Q: The target is the probable DNA replication complex GINS protein PSF1 from Dictyostelium discoideum.

Target sequence: MFTKTAIELIKELRGTDSIPHYNDTSIKATIDEMIALYEDLIKTITEHKEQKKEPFYLQHAITFHNSINRDKRCILAYLNERLNRIKEYRWSSGQSLLPDQLKERLSQNEIQFFSEYDKILTEYNSKVGLDLTIDPQPPKELYIEVRVIKELGEVVLNSGCTVNLNLNTTHFLKRSDITNLVKNGSLEHII

Starting antibody Fv: VH: QVQLVQSGAEVKKPGASVKVSCKAFGYTFTGYYMHWVRQAPGQGLEWVGWIYPNSGDTKYAQKFQGRVTMTRDTSISTAYMELSRLRSDDTAVYYCARLGDSYRSSGFYFDYWGQGTMVTVSS VL: DIQMTQSPSSVSASVGDRVTIACRASQSISNYLNWYQQRPGKAPQLLIYAASSLQSGVPSRFSGSGSGTDFTLTINSLQPEDFATYYCQQYYSTPYTFGGGTKLEIK

Co-folded model of the target and the binder:
Amino acid sequence: MFTKTAIELIKELRGTDSIPHYNDTSIKATIDEMIALYEDLIKTITEHKEQKKEPFYLQHAITFHNSINRDKRCILAYLNERLNRIKEYRWSSGQSLLPDQLKERLSQNEIQFFSEYDKILTEYNSKVGLDLTIDPQPPKELYIEVRVIKELGEVVLNSGCTVNLNLNTTHFLKRSDITNLVKNGSLEHII
Amino acid sequence: QVQLVQSGAEVKKPGASVKVSCKAFGYTFTGYYMHWVRQAPGQGLEWVGWIYPNSGDTKYAQKFQGRVTMTRDTSISTAYMELSRLRSDDTAVYYCARLGDSYRSSGFYFDYWGQGTMVTVSS
Amino acid sequence: DIQMTQSPSSVSASVGDRVTIACRASQSISNYLNWYQQRPGKAPQLLIYAASSLQSGVPSRFSGSGSGTDFTLTINSLQPEDFATYYCQQYYSTPYTFGGGTKLEIK
């Protein structure tokens, strides 16, 4: 039965509230299955072109194609969900360092991803003079309206745009850019 | 409700081995790391190691490497710690403790503990 | 290995007092520090994780602070049930290590 190993990857994630150990063995097995299915698909198409008498070739080709796509989707969902959990851990912990037991669960590429993600957050926090992870919750609204409560002057956003945050002025800003400013009382969220 | 129930007290002579069991109730046994922590009488807490019941993977503190073996039986939701070549300074209460970790809370802490198993090593 | 040094080793205090317990790590552990309470003859119970986050069901008179190497546990307005031994524990790297403990006794 095709795609069983790929489905088990997804079930592993759904069965836990943590980041489980990177399942390299099952990923490799799923990729090997995809390669074998691709070879069978090409063989099916080639044999049909030459003989035209193969009954059910279309059903076989569709089965191989759909199985390849399902394996691909499962692997991408597995990897993407793991990356999302790594990002959420960085937000909730507020720390640039992973504890060793968590680090041991990650692939080398995932460790590198965390390092690059941390560098982006740390560089941005330095520029705005805030720690964006002090209130560790993903933003629920992309842009919010805020009033400036404390004089901040010029602030450079991620986009390279400069905004003047003068006292009692109102701005419509990306929530992810200003979360700490709202948390520390420099900006007030207007409904 | 989550509960960890350990085997009863043991008295051993130096050089013997002891195997302590920890049976888990009220949660998915294979989804959480199980740690072992010991406490000598009148002393503080000392980490021994962990087992991940899903894979059977283990990690031991260097002090115990070569003398400790952690295993599990997933069919009865039970973890085991076996300590060999016992010495008098191995006299302690041995706890199993579940590691509560979640990417949402960033917590890495022992949220549920067994009642402890006293192991006494005396000649 | 990361060594955790707790002070004081014991404290005598009265109900209603405020007590502060210190914990120092031999290297930076960010905020990867837990506080446990242990009553005589019982297993430890978590009070605080991530240096300052209060575990569910723990009274608000407990608070934690610190980052890096220096951490404190504060108990405001001691209650009779608070007389126990307290341990800090780092979870940054294995082996996980505990402080030597602080025994809080009734005066």

A: All structures and outcomes here are computed predictions, not measurements.

Q: Numbering each chain sequentially, with H: and L: for the binder's heavy and light chains and no prefix for the target, what is the expected outcome of H:Y52H with H:D57G?

A: Much weaker predicted binding. In CDR-H2, H:Y52 only grazes P20, and H:D57 has no stable contact. The candidate cannot be placed reliably on the target, so contacts don't explain the drop.

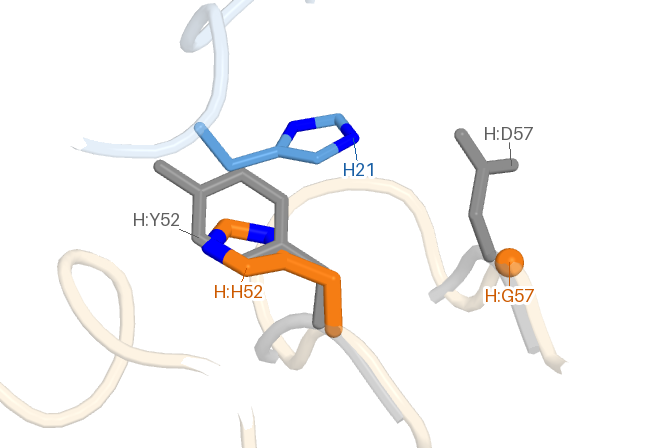
H:Y52H and H:D57G near H21, with the old binder overlaid on the new pose, old side chains gray, new ones orange and target residues blue. Throughout, dashed lines are the polar contacts of just the one model drawn; the description keeps to bonds found in a majority of the models.

Q: Is H:D57Y bad news for binding?

A: No, it is predicted to help slightly, and becomes the running best. Unlike the aspartate, the tyrosine rests against H21, plausibly a favorable meeting of rings. L:Y32 also gains a hydrogen bond to Y89.

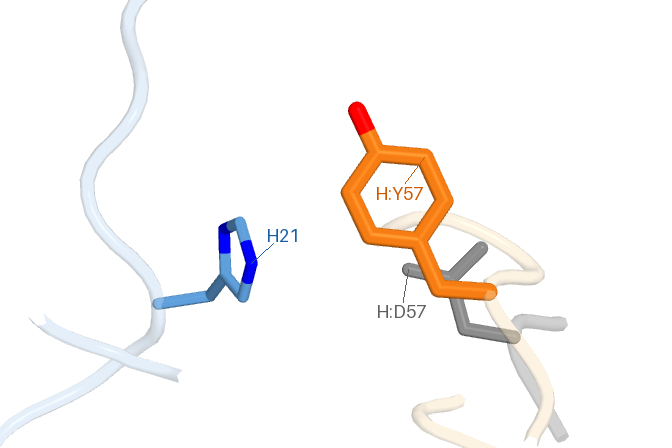
H:D57Y beside the target's H21.

Q: What happens if we go with H:Y57G and L:S53F?

A: Predicted binding weakens slightly, so neither swap stays. In CDR-L2, phenylalanine reaches C161, V163 and L173, where serine had no lasting contact. Glycine gives up H21, however, and packing against S92, Q95 and L97 is reduced, which may outweigh the new hydrophobic patch.

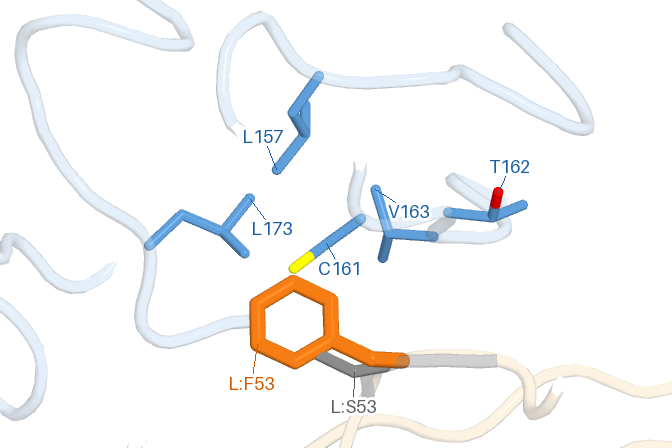
L:S53F with L157, C161, T162, V163 and L173, the old binder overlaid on the new pose.

Q: Does binding suffer with H:Y57G, L:S52Y and L:S53T?

A: No, the prediction is about neutral, and the running best stands. Neither light-chain position engages the target before or after. The H21 contact and H:R104's salt bridge to D17 disappear at little apparent cost.

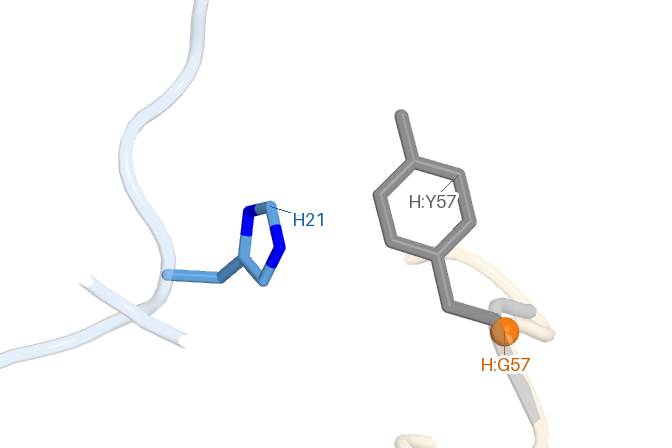
H:Y57G beside the target's H21.

Q: After H:Y57G and H:L99E, does the binder bind more or less avidly?

A: Far less avidly in the prediction. In CDR-H3, leucine's packing against Q101 gives way to a glutamate salt bridge with R105. Meanwhile H:D101 loses its own bridge to R105, and the loop loses hydrogen bonds to D17's backbone. The added acid may compete for R105 and unsettle the loop.

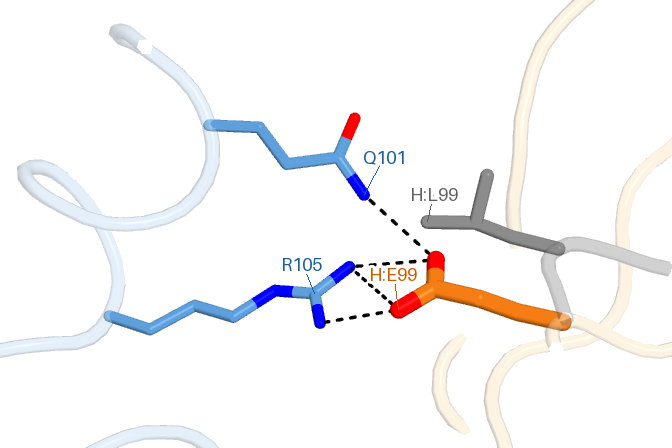
H:L99E with the target's Q101 and R105.

Q: Does the candidate with H:Y57G and H:S105E bind more tightly or more loosely than the running best?

A: Probably more loosely, though the prediction is uncertain. Serine and glutamate both just brush S92, so the charge gains no partner, while the H21 contact and H:K59's packing against E104 are lost.

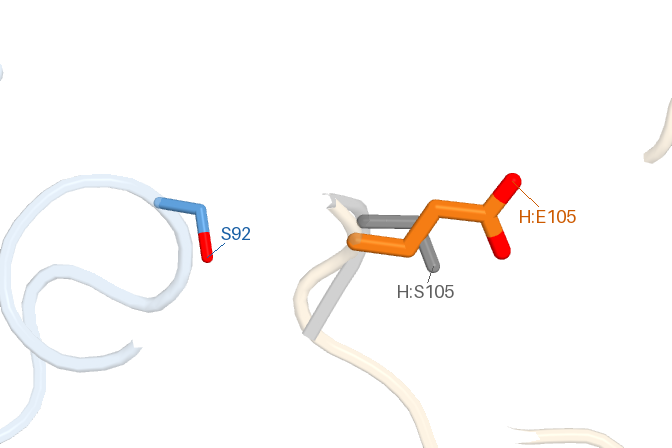
H:S105E beside the target's S92.

Q: What is the expected outcome of H:Y57G with H:S102N?

A: Slightly improved predicted binding, and both swaps carry forward. The H21 contact goes, as do serine's hydrogen bonds to D17, and asparagine finds no steady partner. E104 trades H:K59 for hydrogen bonds with H:Y33 and H:W50, so the benefit may be indirect.

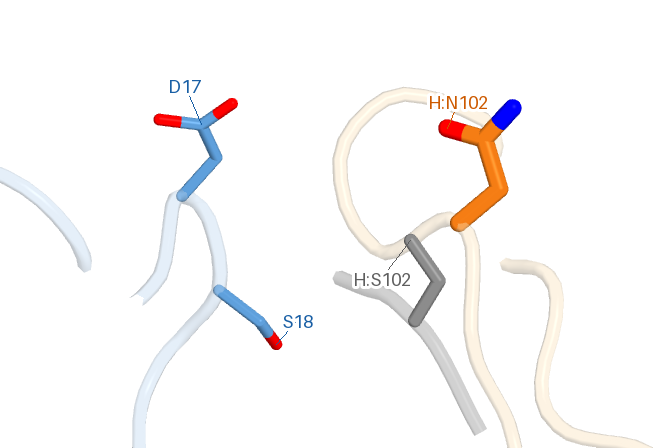
H:S102N near the target's D17 and S18.

Q: Is H:N102S with L:Q55E bad news?

A: Yes, binding is predicted to fall. Serine again bonds to D17, and H:K59 regains E104, but H:Y33 and H:W50 lose their hydrogen bonds to E104. Neither L:Q55 nor L:E55 holds the target, and the swaps' effects cannot be separated.

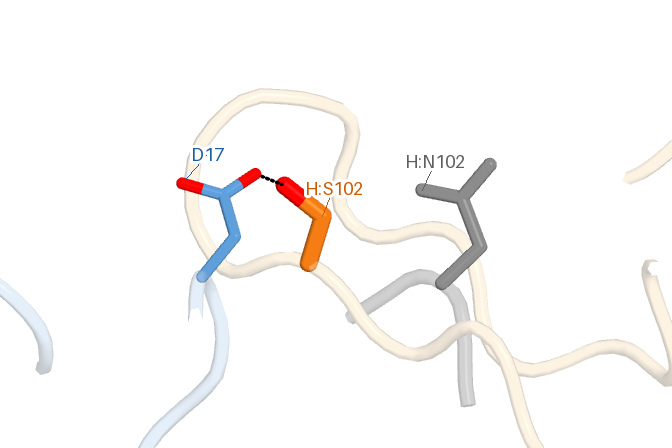
H:N102S beside the target's D17.

Q: What happens with H:N102T alone?

A: Modelled binding gets weaker, so H:N102 stays. Threonine lies against D17 and bonds to its backbone, contacts asparagine lacks, yet the same hydrogen bonds to E104 vanish. A local gain may be costing a better fit elsewhere.

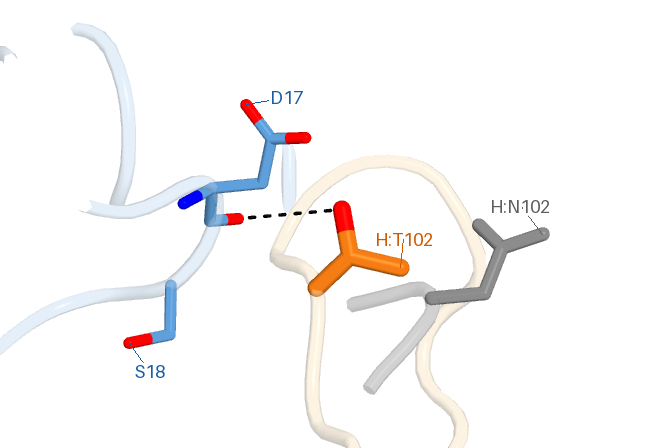
H:N102T with D17 and S18, the old binder overlaid on the new pose.

Q: Does binding suffer with H:S106A, L:S30G and L:T94Y?

A: No, predicted binding rises, making this the running best. In CDR-L3, threonine bonded only to D100; tyrosine keeps the backbone bond, lies against D100 and E104, and hydrogen-bonds to Q101 and E104. H:A106 extends serine's Y89 contact to S92 and S93, while L:G30 gives up a hydrogen bond to Q95. Tyrosine's reach and hydroxyl plausibly suit that polar helix, but no swap is isolated.

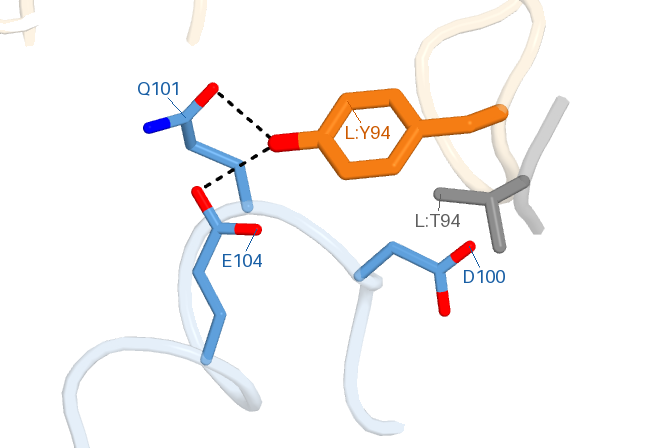
L:T94Y with the target's D100, Q101 and E104.

Q: After L:S28I, is binding more or less avid?

A: Apparently neither; the prediction hardly moves, and the swap is dropped. This CDR-L1 position merely skims L97 with either side chain, so the extra hydrophobic bulk seems to go unused.

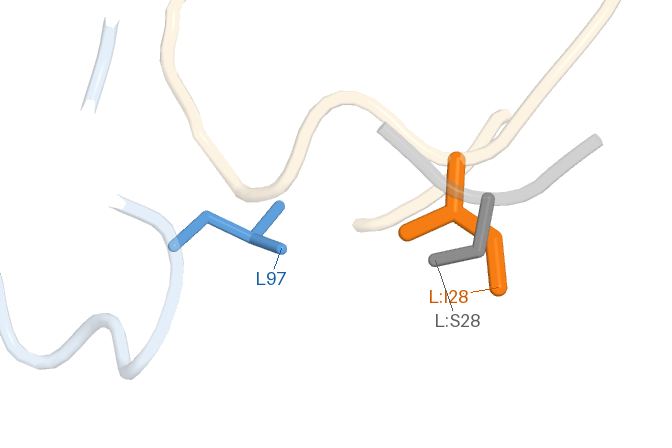
L:S28I near the target's L97.

Q: Does H:L99Q make binding tighter or looser?

A: Neither; it is predicted to bind about as well, and leucine stays. Packing against Q101 becomes a hydrogen bond, while aromatic contacts with H21, Y89 and E104 are lost elsewhere, perhaps an even trade.

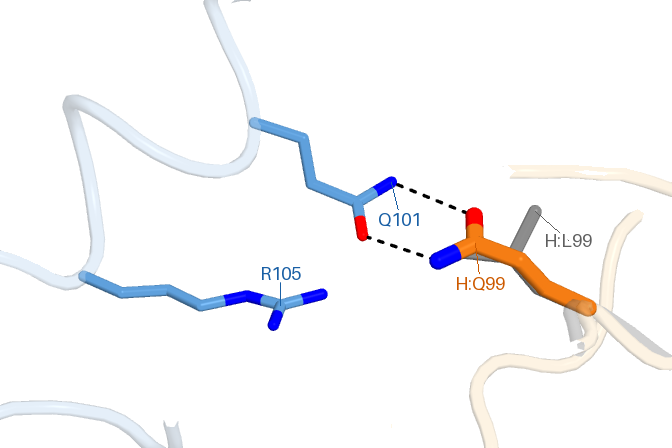
H:L99Q with Q101 and R105, the old binder overlaid on the new pose.

Q: What should we expect from H:L99Q, H:R104K and H:A106S?

A: Roughly unchanged predicted binding, so none is kept. Glutamine again bonds to Q101, and serine covers the same residues as alanine. Lysine loses arginine's salt bridges to D17 and E88, suggesting they are dispensable or compensated here.

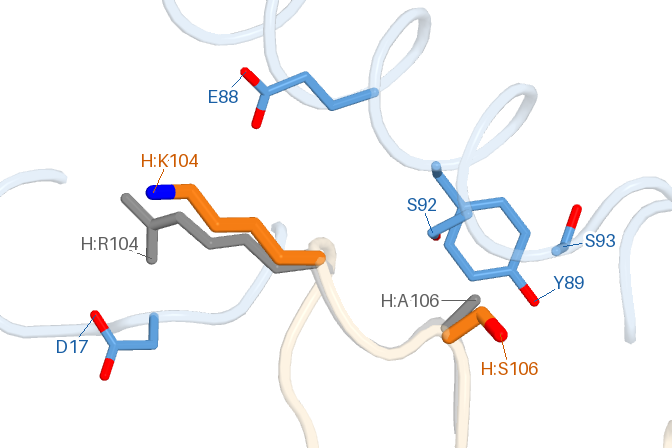
H:A106S and H:R104K with D17, E88, Y89, S92 and S93.

Q: Is H:G100V bad news?

A: No, it brings a slight predicted gain and joins the running best. Neither residue has a stable target contact. H:W50 and L:Y94 now press against Q101 while H21 contacts fade, so valine may act indirectly, perhaps by stiffening CDR-H3.

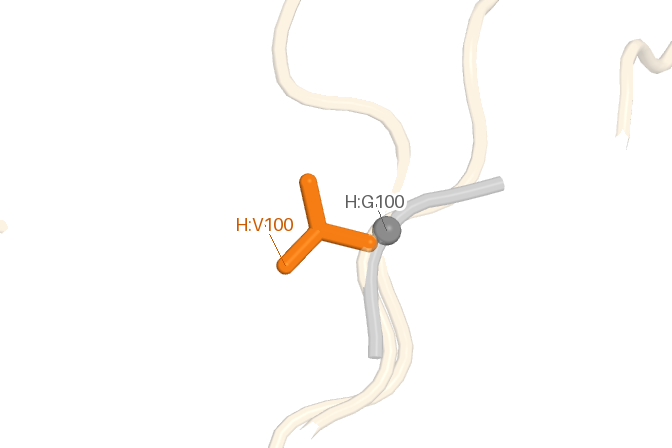
H:G100V, with no target residue close enough to draw.

Q: What happens if we go with H:S105N and L:Y96W?

A: Little changes in predicted binding, and the running best stands. Tryptophan replaces tyrosine's hydrogen bond to Q101 with packing, while H:H35 picks up a bond to Q101, possibly compensating. H:N105, like serine, only grazes S92.

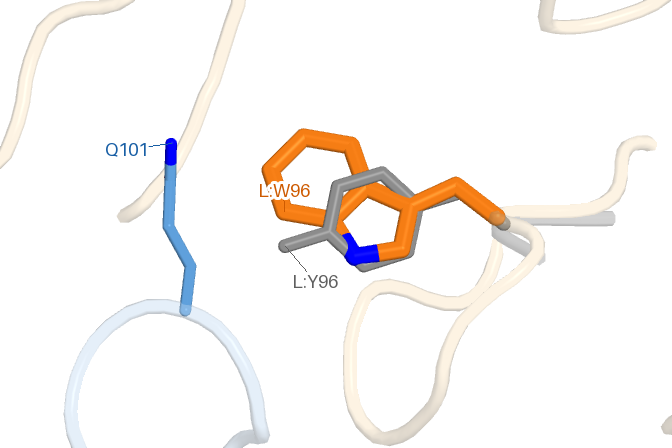
L:Y96W beside the target's Q101.

Q: Does binding suffer with H:L99Q, H:N102S and L:A50R?

A: No, the computed outcome is about neutral, and none carries forward. Glutamine and serine turn glancing contacts into hydrogen bonds with Q101 and D17 respectively, but H:Y33 loses R105. Arginine, replacing an uninvolved alanine, only brushes S92 and S93.

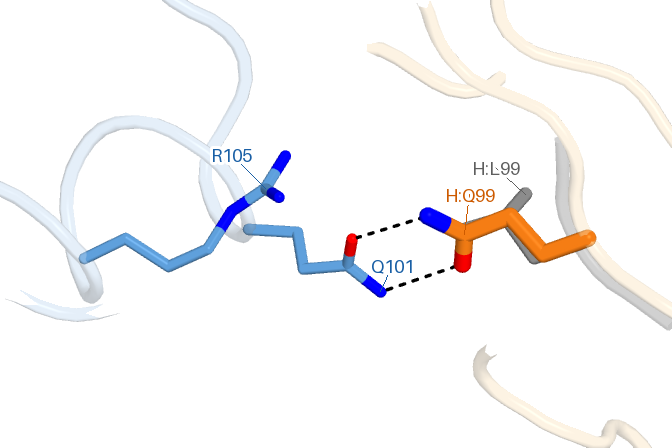
H:L99Q with the target's Q101 and R105.

Q: After H:L99Q and H:S105N, is binding more or less avid?

A: Slightly more avid in the prediction, making this the running best. Glutamine bonds to Q101, which leucine only skimmed, though L:Y96 loses its bond there. Asparagine stays as marginal to S92 as serine, and L:Y92 gains packing against P99. Both swaps have appeared in neutral candidates, and the contacts don't clearly explain this gain.

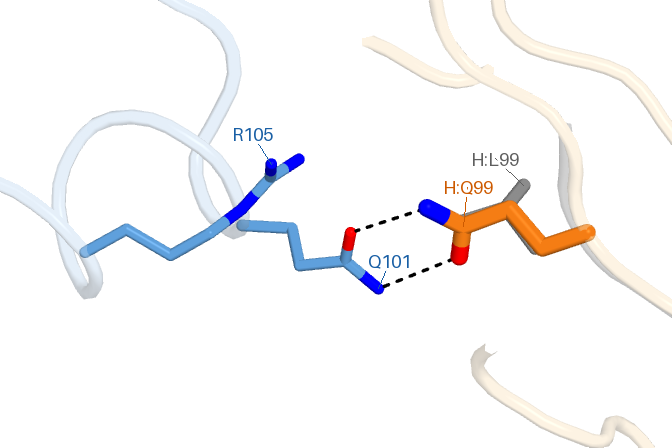
H:L99Q near the target's Q101 and R105.

Q: Does the H:Y103E candidate bind more tightly or more loosely?

A: More loosely, as modelled. Tyrosine nestles among D17, S18, I19, R85, E88 and Y89, with its backbone bonded to D17 and S92. Glutamate keeps only S18 and forms a salt bridge with R105, which H:D101 loses as the pose shifts. The ring seems to help seat the loop.

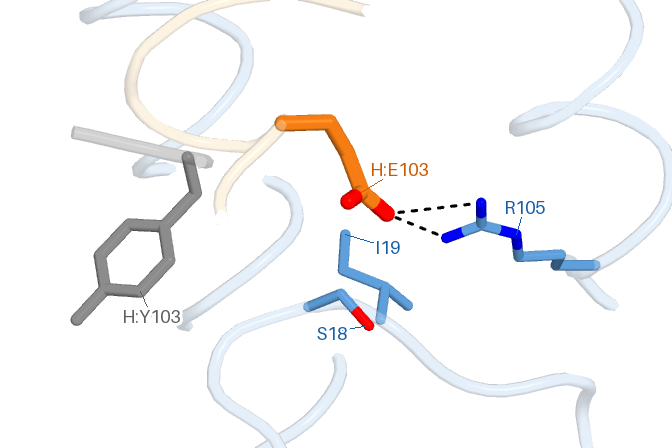
H:Y103E with S18, I19 and R105, the old binder overlaid on the new pose.

Q: What is the expected outcome of H:Y103N with L:N31K?

A: Diminished predicted binding. H:N103 keeps tyrosine's backbone bonds and adds hydrogen bonds to E88 and R85's backbone, but no longer packs against D17, S18 or E88. L:K31 retains Q95 but loses the bond to S93's backbone. Polar bonds may be a poor substitute for the ring, though either swap could be responsible.

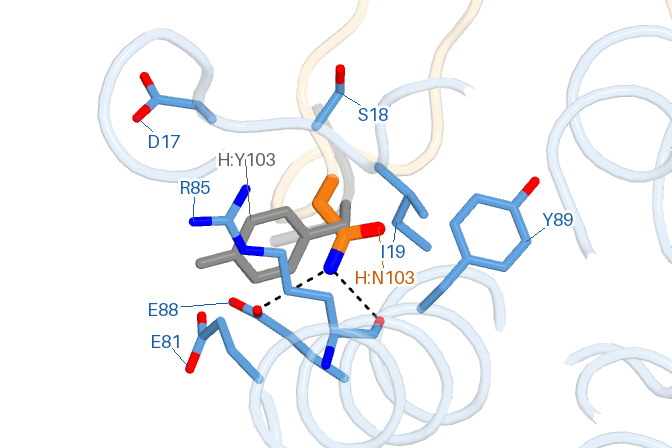
H:Y103N with D17, S18, I19, E81, R85, E88 and Y89.

Q: Which design is best overall?

A: The one carrying H:D57G, H:L99Q, H:G100V, H:S102N, H:S105N, H:S106A, L:S30G and L:T94Y. It is predicted to bind far better than the start, with a confidently modelled interface.

Its sequence: VH: QVQLVQSGAEVKKPGASVKVSCKAFGYTFTGYYMHWVRQAPGQGLEWVGWIYPNSGGTKYAQKFQGRVTMTRDTSISTAYMELSRLRSDDTAVYYCARQVDNYRNAGFYFDYWGQGTMVTVSS VL: DIQMTQSPSSVSASVGDRVTIACRASQSIGNYLNWYQQRPGKAPQLLIYAASSLQSGVPSRFSGSGSGTDFTLTINSLQPEDFATYYCQQYYSYPYTFGGGTKLEIK

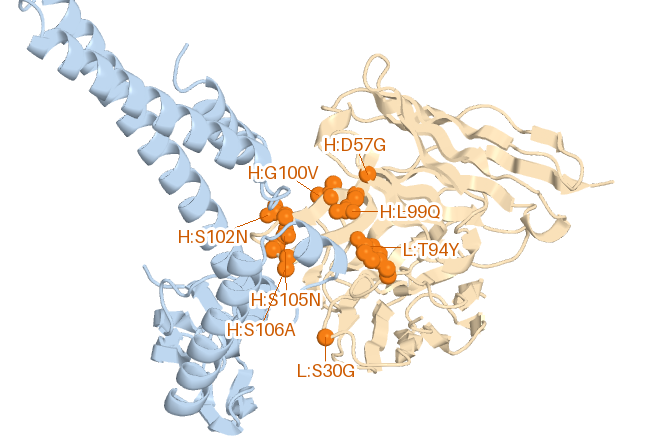
The final complex, with the target pale blue, the binder pale orange and side chains that differ from the start as orange spheres.

Q: What does this target want from a binder?

A: The predictions favor an aromatic ring at H:Y103, between the D17–I19 loop and the R85–Y89 helix, and a small residue such as H:A106 against Y89, S92 and S93. Complementary charges pair H:D101 with R105, H:K59 with E104 and H:R104 with D17, though the latter two seem less essential.

From Q95 to E104, they favor side chains that combine packing with hydrogen bonding: L:N31 at Q95, L:Y32 and L:Y92 around L97 and P99, and L:Y94 across D100, Q101 and E104. Q101 also meets the rings of H:Y33 and H:F108 and the neutral amide of H:Q99. H:V100 and H:N102 are favored with little direct contact.

They disfavor glutamate in place of H:Q99 or H:Y103, where it appears to draw R105 away from H:D101, and threonine in place of H:N102. Replacing H:Y52 also looks risky, since its companion swap, H:D57G, is tolerated in the best design.